Substitutions in a minibinder against a Parapedobacter tetratricopeptide repeat protein

The target is a tetratricopeptide repeat-containing protein from Parapedobacter.

Target sequence: MNQTAARLFTIVETNACGFAMAKQKIARKTQMEEARKLEKEGKAADALKIYRALARRKPLNADAYSRMMIILRKQKKYEAELKIIRQAIAAAEHVIASNQQAFDEKNRDSAALSRKLAKSLGLLNDKGFPVYEEPQLRAWRNREAVVEKRLESRR

Starting binder sequence: MSPEEKEYEKLHGAHKLQYEIHDIIAEGPDNFDPLFDYVERTLKQLDFSPARIREVLRVVQEMVDAAQ

Predicted complex (target, then binder):
């Protein structure tokens, strides 16, 4: 691990963070494509295994969650779909909270004023959690409400 | 527009304004006086109450003071 390894680590430090992420991105795309092929072949259980594995990994894979929701909805497994929706929402909320925490830790002086600004704009709830939602998270909350209503009418 | 859609558009506008405030302050002091006018007008357009607008402007003043 001499000059070649040193250059590889240097690339990882400057462009190498991008190289490692590009390699992971390609692997995740390949696994997503494999799962979509299994779906098209009617092998939903096999596709779900791959989607679940992708959903466990970081960064958050919104497509994997959304495909699982679609499969379970088509199977009319609404209780299972609701469980996946809630997991997706919780994962998105965790990412938002973790990103805010990382920003606060790295930018302590500016982070305090930034949070004060967000609070004054009504962007934080009483617990200090962001209330503005990216379109994907909003879509999942809307779907959650639909599925909950459907399950209520069964009871 | 439904009440829920109107509230979302208000939050969307506030979210955008939050980043614009940070960006304008980062550009330097030449833009500080126009910043206060811009924030006030934007919040009025988003239907913020006068009390809330004063609160936001007070925080923006703190941020400007900290940047100098």
């Amino acid at each position: 691990m001499n000059q070649t390894a040193a250059r590889l680590f240097t690339i990882v430090e400057t462009n190498a963070c991008g190289f490692a992420m590009a390699k992971q991105k390609i692997a995740r795309k390949t696994q997503m494509e494999e799962a979509r092929k299994l779906e098209k072949e009617g092998k939903a259980a096999d596709a779900l295994k791959i989607y679940r594995a992708l959903a466990r990994r970081k960064p958050l894979n919104a497509d994997a969650y959304s495909r699982m929701m679609i499969i379970l909805r088509k199977q009319k497994k609404y209780e299972a779909e609701l469980k996946i929706i809630r997991q997706a929402i919780a994962a998105a909320e965790h990412v938002i909270a973790s990103n805010q925490q990382a920003f606060d830790e790295k930018n302590r002086d500016s982070a305090a004023l930034s949070r004060k600004l967000a609070k004054s704009l009504g962007l934080l709830n009483d617990k200090g959690f962001p209330v503005y939602e990216e379109p994907q998270l909003r879509a999942w909350r809307n779907r959650e409400a639909v599925v909950e209503k459907r399950l209520e009418s069964r009871r | 527009m439904s009440p829920e859609e109107k509230e979302y558009e208000k939050l969307h506008g506030a979210h955008k304004l939050q980043y614009e405030i940070h960006d304008i302050i980062a550009e330097g002091p030449d833009n500080f006086d126009p910043l206060f006018d811009y924030v006030e007008r934007t919040l009025k357009q988003l239907d913020f109450s006068p009390a809330r607008i004063r609160e936001v402007l007070r925080v923006v003043q703190e941020m400007v003071d900290a940047a100098q």

Binding has not been measured, and every structure and outcome described here is a computed prediction.

The first mutant puts isoleucine in place of Val59, in helix 3 of the binder, and predicted affinity is essentially unchanged. Both side chains rest against target Lys116 and Leu117, so the extra carbon finds no new partner. The starting design remains the template, the sequence on which the next mutant is built.

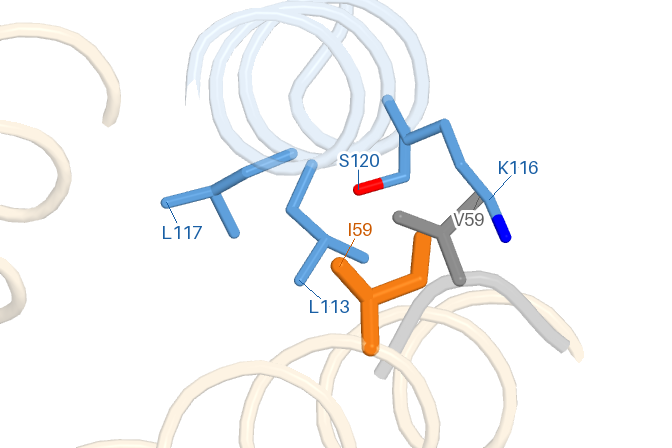
Isoleucine (orange) in place of binder Val59 (gray), with target Leu113, Lys116, Leu117 and Ser120 in blue. In every panel, a dashed line is a polar contact in that particular model; the text goes by what most predictions agree on, which may be fewer bonds.

With tyrosine in place of Gln18, in helix 1, predicted affinity rises. Glutamine reaches only target Leu121 and Leu123, whereas tyrosine keeps both and adds Phe103, Ser114, Leu117 and Ala118. This patch is mostly nonpolar, and a broad aromatic ring probably covers it better than a flexible polar amide. The mutant becomes the template.

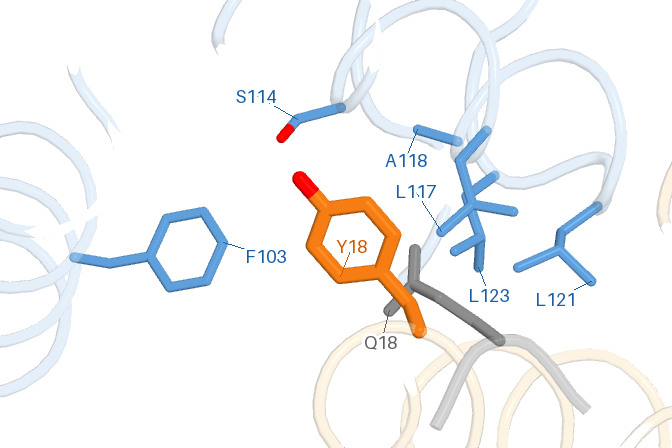
Tyrosine in place of binder Gln18, among target Phe103, Ser114, Leu117, Ala118, Leu121 and Leu123.

The next mutant has arginine in place of both Lys6 and His12 in helix 1, and methionine in place of Glu62 in helix 3. The modelled interface improves. Position 6 has no stable contact before or after. Arg12 gives up histidine's hydrogen bond to target Tyr132, but still lies against that residue and extends to Pro135. Met62 stays on target Leu113 and exchanges a salt bridge with Lys116 for packing, plausibly along the lysine's hydrocarbon stem. The gain cannot be assigned to any one substitution, and all three pass into the template.

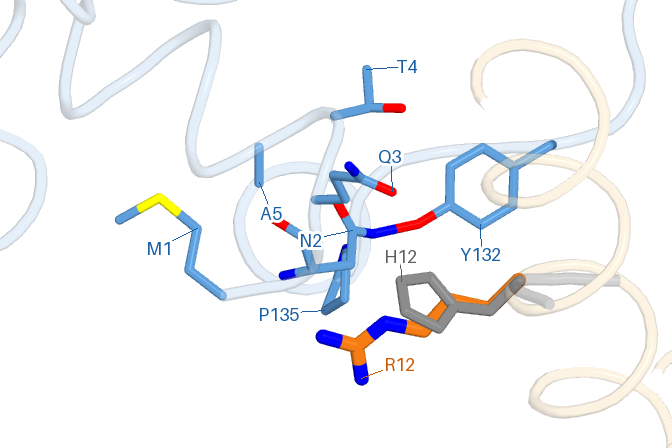
Arginine in place of binder His12, with target Tyr132, Pro135 and Met1 through Ala5.

Tryptophan in place of Leu11 and isoleucine in place of Tyr18, in helix 1, are combined with arginine in place of Val56 in helix 3. Predicted affinity falls sharply. The binder shifts on the target: Trp11 leaves target Leu123, Val131 and Tyr132 for Leu8 and Glu133 through Pro135, while Ile18 loses target Phe103, Leu117 and Leu121 and moves toward Leu124 and Pro130. Arg56 hydrogen bonds to the backbone of target Ser120, but binder Tyr8 loses its hold on target Tyr132, Glu133 and Arg138. The bulkier residues at 11 and 56 may not fit the original arrangement.

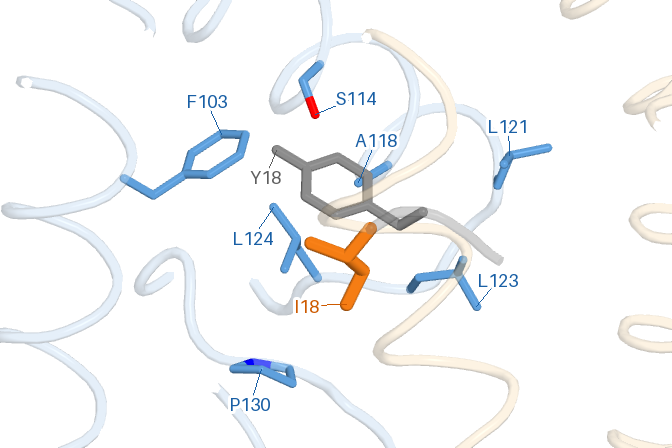
Isoleucine in place of binder Tyr18, with target Phe103, Ser114, Ala118, Leu121, Leu123, Leu124 and Pro130.

Glycine in place of Tyr18, on its own, makes the modelled interface deteriorate. With no side chain, the position only grazes target Leu117 and Leu121. The likely cost is the uncovered nonpolar patch, and glycine also tends to destabilize helices. The template keeps its tyrosine.

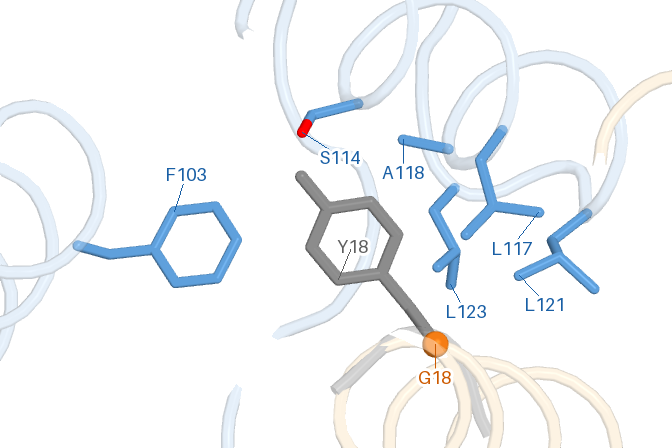
Glycine in place of binder Tyr18, with target Phe103, Ser114, Leu117, Ala118, Leu121 and Leu123.

Another mutant alters helix 1 with isoleucine in place of Leu11, glycine in place of His15 and phenylalanine in place of Tyr18. Predicted affinity falls steeply. Phe18 retains all of tyrosine's partners, which suggests that the trouble lies elsewhere. Ile11 loses target Leu123 and Val131, Gly15 no longer meets target Tyr132, and binder Tyr8 loses its hydrogen bond to the backbone of target Glu133. A looser fit against this target loop is a plausible cause.

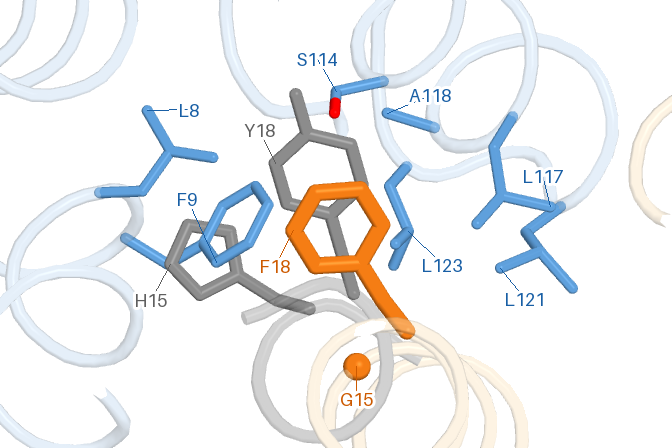
Phenylalanine in place of binder Tyr18 and glycine in place of His15, with target Leu8, Phe9, Leu117, Leu121 and Leu123.

With glutamine in place of Arg12, phenylalanine in place of His15 and glycine in place of Arg52 in helix 3, the modelled interface deteriorates badly. Phe15 keeps target Tyr132 and adds Phe9 and Leu123, but Gln12 only skims target Tyr132 and Pro135. Gly52 cannot supply arginine's hydrogen bond to the backbone of target Ser120, and binder Leu11 slips off target Val131. These losses apparently outweigh the new aromatic contacts.

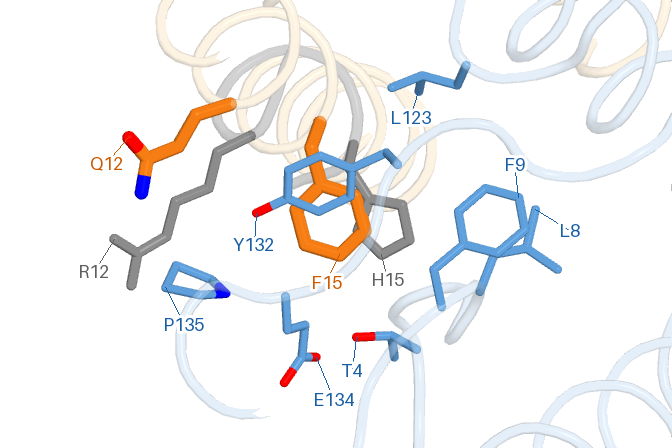
Phenylalanine in place of binder His15 and glutamine in place of Arg12, with target Phe9, Leu123, Tyr132 and Pro135.

Leucine in place of both Arg12 and Arg52 comes with glutamine in place of Asp23, in helix 1. There is a large fall in predicted affinity. Leu12 preserves the contacts with target Tyr132 and Pro135. Neutral Gln23, however, loses the salt bridge to target Arg7, and the Leu52 side chain cannot hydrogen bond to target Ser120. The missing polar links are the likelier explanation, though their shares are unknown.

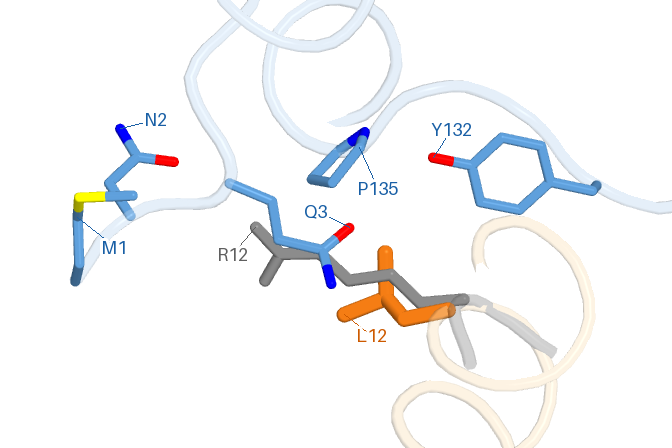
Leucine in place of binder Arg12, with target Met1, Asn2, Gln3, Tyr132 and Pro135.

A mutant with isoleucine in place of Tyr18, valine in place of Ile21 and isoleucine in place of Val59 also sees predicted affinity fall a long way. Ile18 stays among the target leucines but misses Phe103 and Ser114. Val21, in helix 1, still touches target Leu117, and Ile59 keeps its partners. Farther off, binder Arg12 leaves target Pro135 and binder Met62 leaves target Lys116. Because Ile59 is neutral in the starting design, suspicion rests on the smaller side chains at 18 and 21.

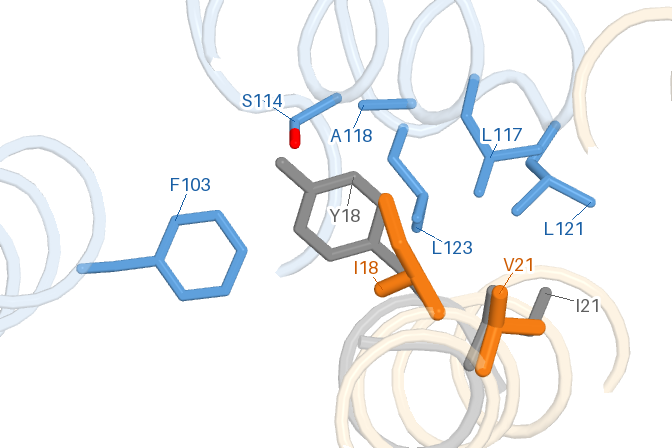
Isoleucine in place of binder Tyr18 and valine in place of Ile21, with target Phe103, Ser114, Leu117, Leu121 and Leu123.

Next come isoleucine in place of Leu11 and valine in place of both Tyr18 and the loop residue Phe48. The modelled interface deteriorates severely. Ile11 retains only target Tyr132, Val18 only target Leu117, and Val48 falls short of target Leu121. Binder Tyr8 also loses target Glu133 and Arg138. All three replacements are hydrophobic, so reach and shape seem to matter as well as nonpolar character.

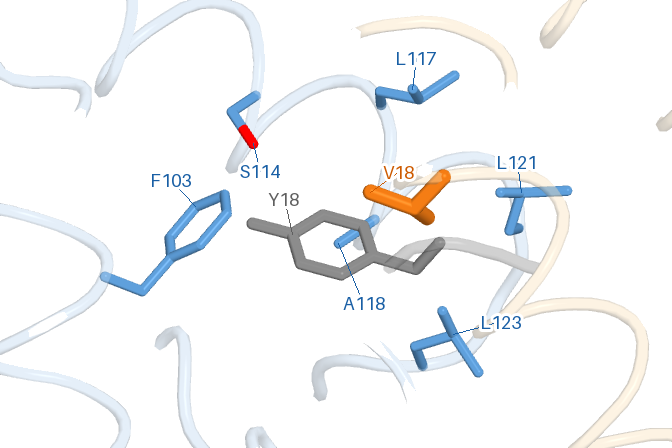
Valine in place of binder Tyr18, with target Phe103, Ser114, Leu117, Ala118, Leu121 and Leu123.

Asparagine in place of His22, a single substitution in helix 1, makes predicted affinity fall sharply. Asparagine preserves the hydrogen bond to target Ser114 but not the ring's packing against Ser114 and Phe103. Binder Tyr18 and Tyr19 also come away from target Phe103. His22 therefore appears to organize a cluster of rings around that phenylalanine, a job the hydrogen bond alone does not do.

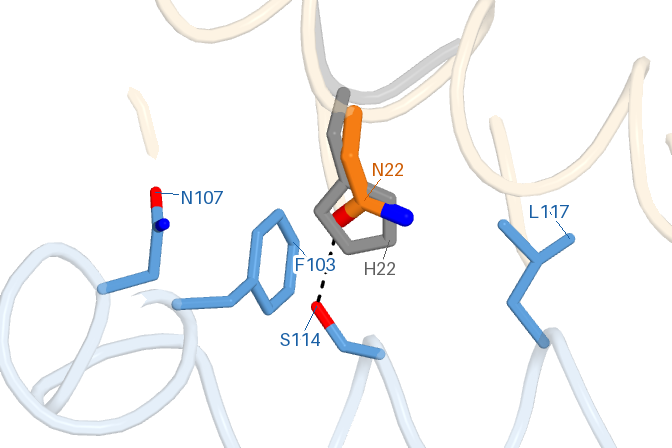
Asparagine in place of binder His22, with target Phe103, Asn107, Ser114 and Leu117.

With phenylalanine in place of Tyr19, also in helix 1, predicted affinity falls. The ring still meets target Phe103, but the contact with target Arg7 disappears. The two side chains differ only by a hydroxyl, which probably provides the reach and polarity suited to a neighboring arginine.

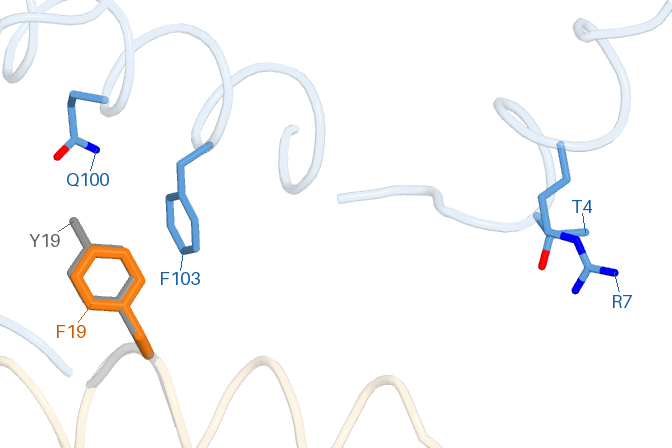
Phenylalanine in place of binder Tyr19, with target Thr4, Arg7, Gln100 and Phe103.

Helix 1 next receives glutamate in place of Arg12, leucine in place of Ala14 and tyrosine in place of His15, and the modelled interface deteriorates greatly. Glu12 loses target Tyr132 and Pro135. The larger Leu14 and Tyr15 gain no partners, remaining on target Leu123 and Tyr132 respectively, while binder Arg52 loses its hydrogen bond to target Ser120. The reversed charge, the added bulk or both could be responsible.

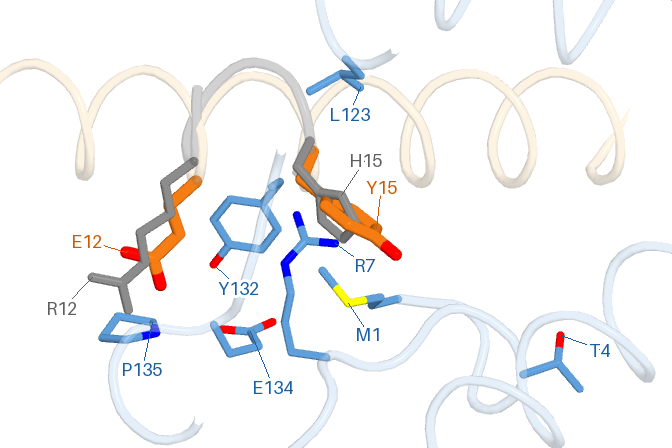
Tyrosine in place of binder His15 and glutamate in place of Arg12, with target Leu123, Tyr132, Glu134 and Pro135.

Glutamate in place of Arg12 is then joined by leucine in place of Tyr19 and threonine in place of Val59. Predicted affinity falls heavily. Glu12 keeps target Tyr132 but not Pro135, Leu19 trades target Arg7 and Phe103 for Met1 and Ala5, and binder Tyr18 loses Phe103 too. Thr59 has valine's partners, although it brings a hydroxyl near nonpolar target Leu117. Disruption of the aromatic cluster is one reasonable reading, but no substitution is isolated.

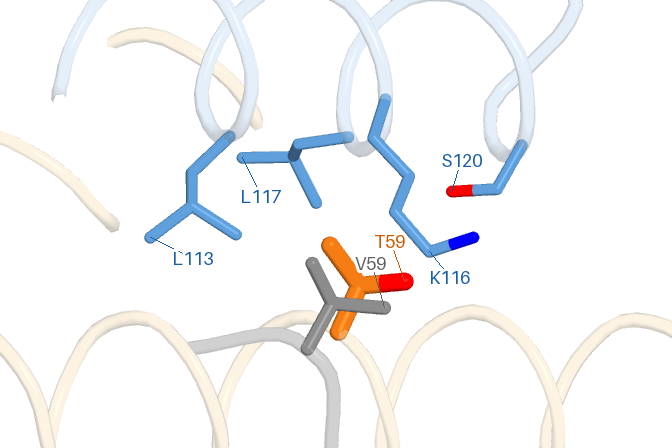
Threonine in place of binder Val59, with target Leu113, Lys116, Leu117 and Ser120.

Glutamine in place of Arg12, this time alone, leaves predicted affinity about level. It loses target Pro135 but lies against Tyr132 and hydrogen bonds to it, apparently an even exchange. This suggests that the earlier triple mutant containing Gln12 suffers from Phe15, Gly52 or the combination. The template retains arginine.

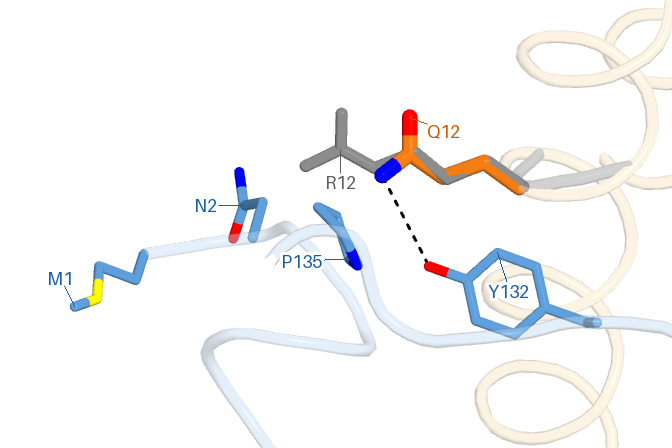
Glutamine in place of binder Arg12, with target Met1, Asn2, Tyr132 and Pro135.

A further mutant carries lysine in place of Arg6, leucine in place of Tyr19 and glutamate in place of Asp23. The modelled interface deteriorates. Position 6 still makes no lasting contact, Leu19 loses target Arg7 and Phe103, and binder Tyr18 again parts from Phe103. Glu23 keeps the negative charge but not the salt bridge to target Arg7, perhaps because of its extra length or the change at 19.

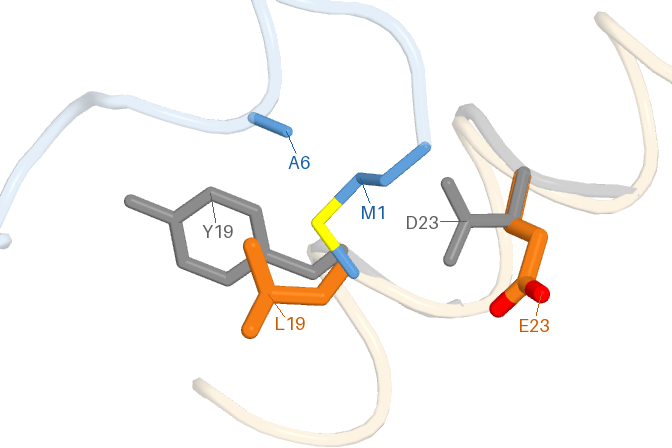
Leucine in place of binder Tyr19 and glutamate in place of Asp23, with the template overlaid on the new pose and target Met1 and Ala6 drawn.

With phenylalanine in place of Tyr8 in helix 1, threonine in place of Leu43 in helix 2 and leucine in place of Arg58 in helix 3, predicted affinity falls. Phe8 stays against target Tyr132 and Pro135 but, lacking the hydroxyl, loses the hydrogen bond to the Glu133 backbone and the contact with Arg138. Thr43 gives up a marginal contact with target Leu121. Leu58 removes a positive charge near target Lys116, but any relief from repulsion seems too small to offset the losses.

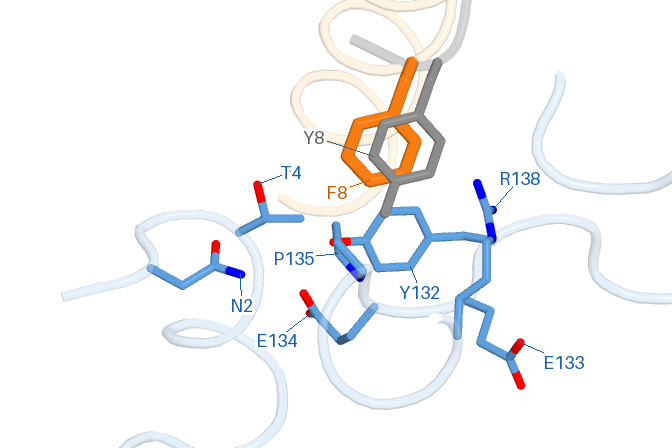
Phenylalanine in place of binder Tyr8, with target Tyr132, Glu133, Pro135 and Arg138.

The best design is the template carrying Arg6, Arg12, Tyr18 and Met62. Its predicted affinity is far above that of the starting design, and its interface is modelled with confidence.

Final binder sequence: MSPEEREYEKLRGAHKLYYEIHDIIAEGPDNFDPLFDYVERTLKQLDFSPARIREVLRVVQMMVDAAQ

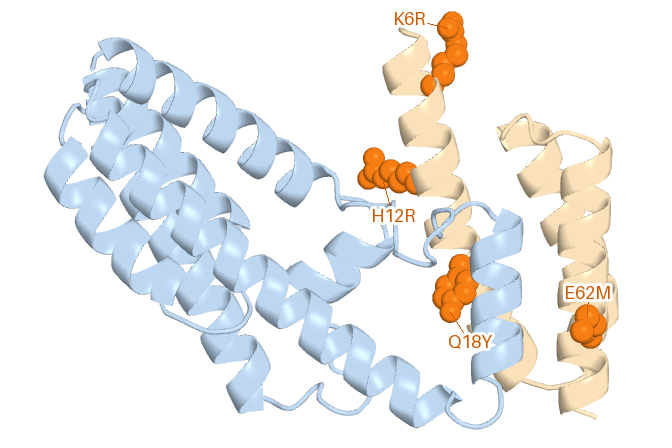
The final complex, with the target in pale blue, the binder in pale orange and the side chains that differ from the start as orange spheres.

The predictions favor a binder that covers the target's nonpolar patch at Phe103, Leu117, Ala118, Leu121 and Leu123. They prefer a large aromatic residue at binder position 18, with tyrosine the best supported, and alongside it tyrosine at 19 and histidine at 22, all meeting target Phe103. Hydrophobic side chains at binder positions 21, 48, 56, 59, 62 and 63 line the target helix from Leu113 to Leu121. Around target Tyr132, the favored binder residues are Tyr8, Leu11 and His15, with either arginine or glutamine at 12. The links from binder Asp23 to target Arg7 and from binder Arg52 to the backbone of target Ser120 also look worth keeping, although the evidence for them, as for positions 8, 11 and 15, comes from combined substitutions.

The predictions disfavor removing the rings at binder positions 18 and 22 or the hydroxyl at 19. With less certainty, they also argue against glycine in the contacting helices, short branched residues in place of aromatic ones, a negative charge at 12, and added bulk at 11, 14, 15 or 56.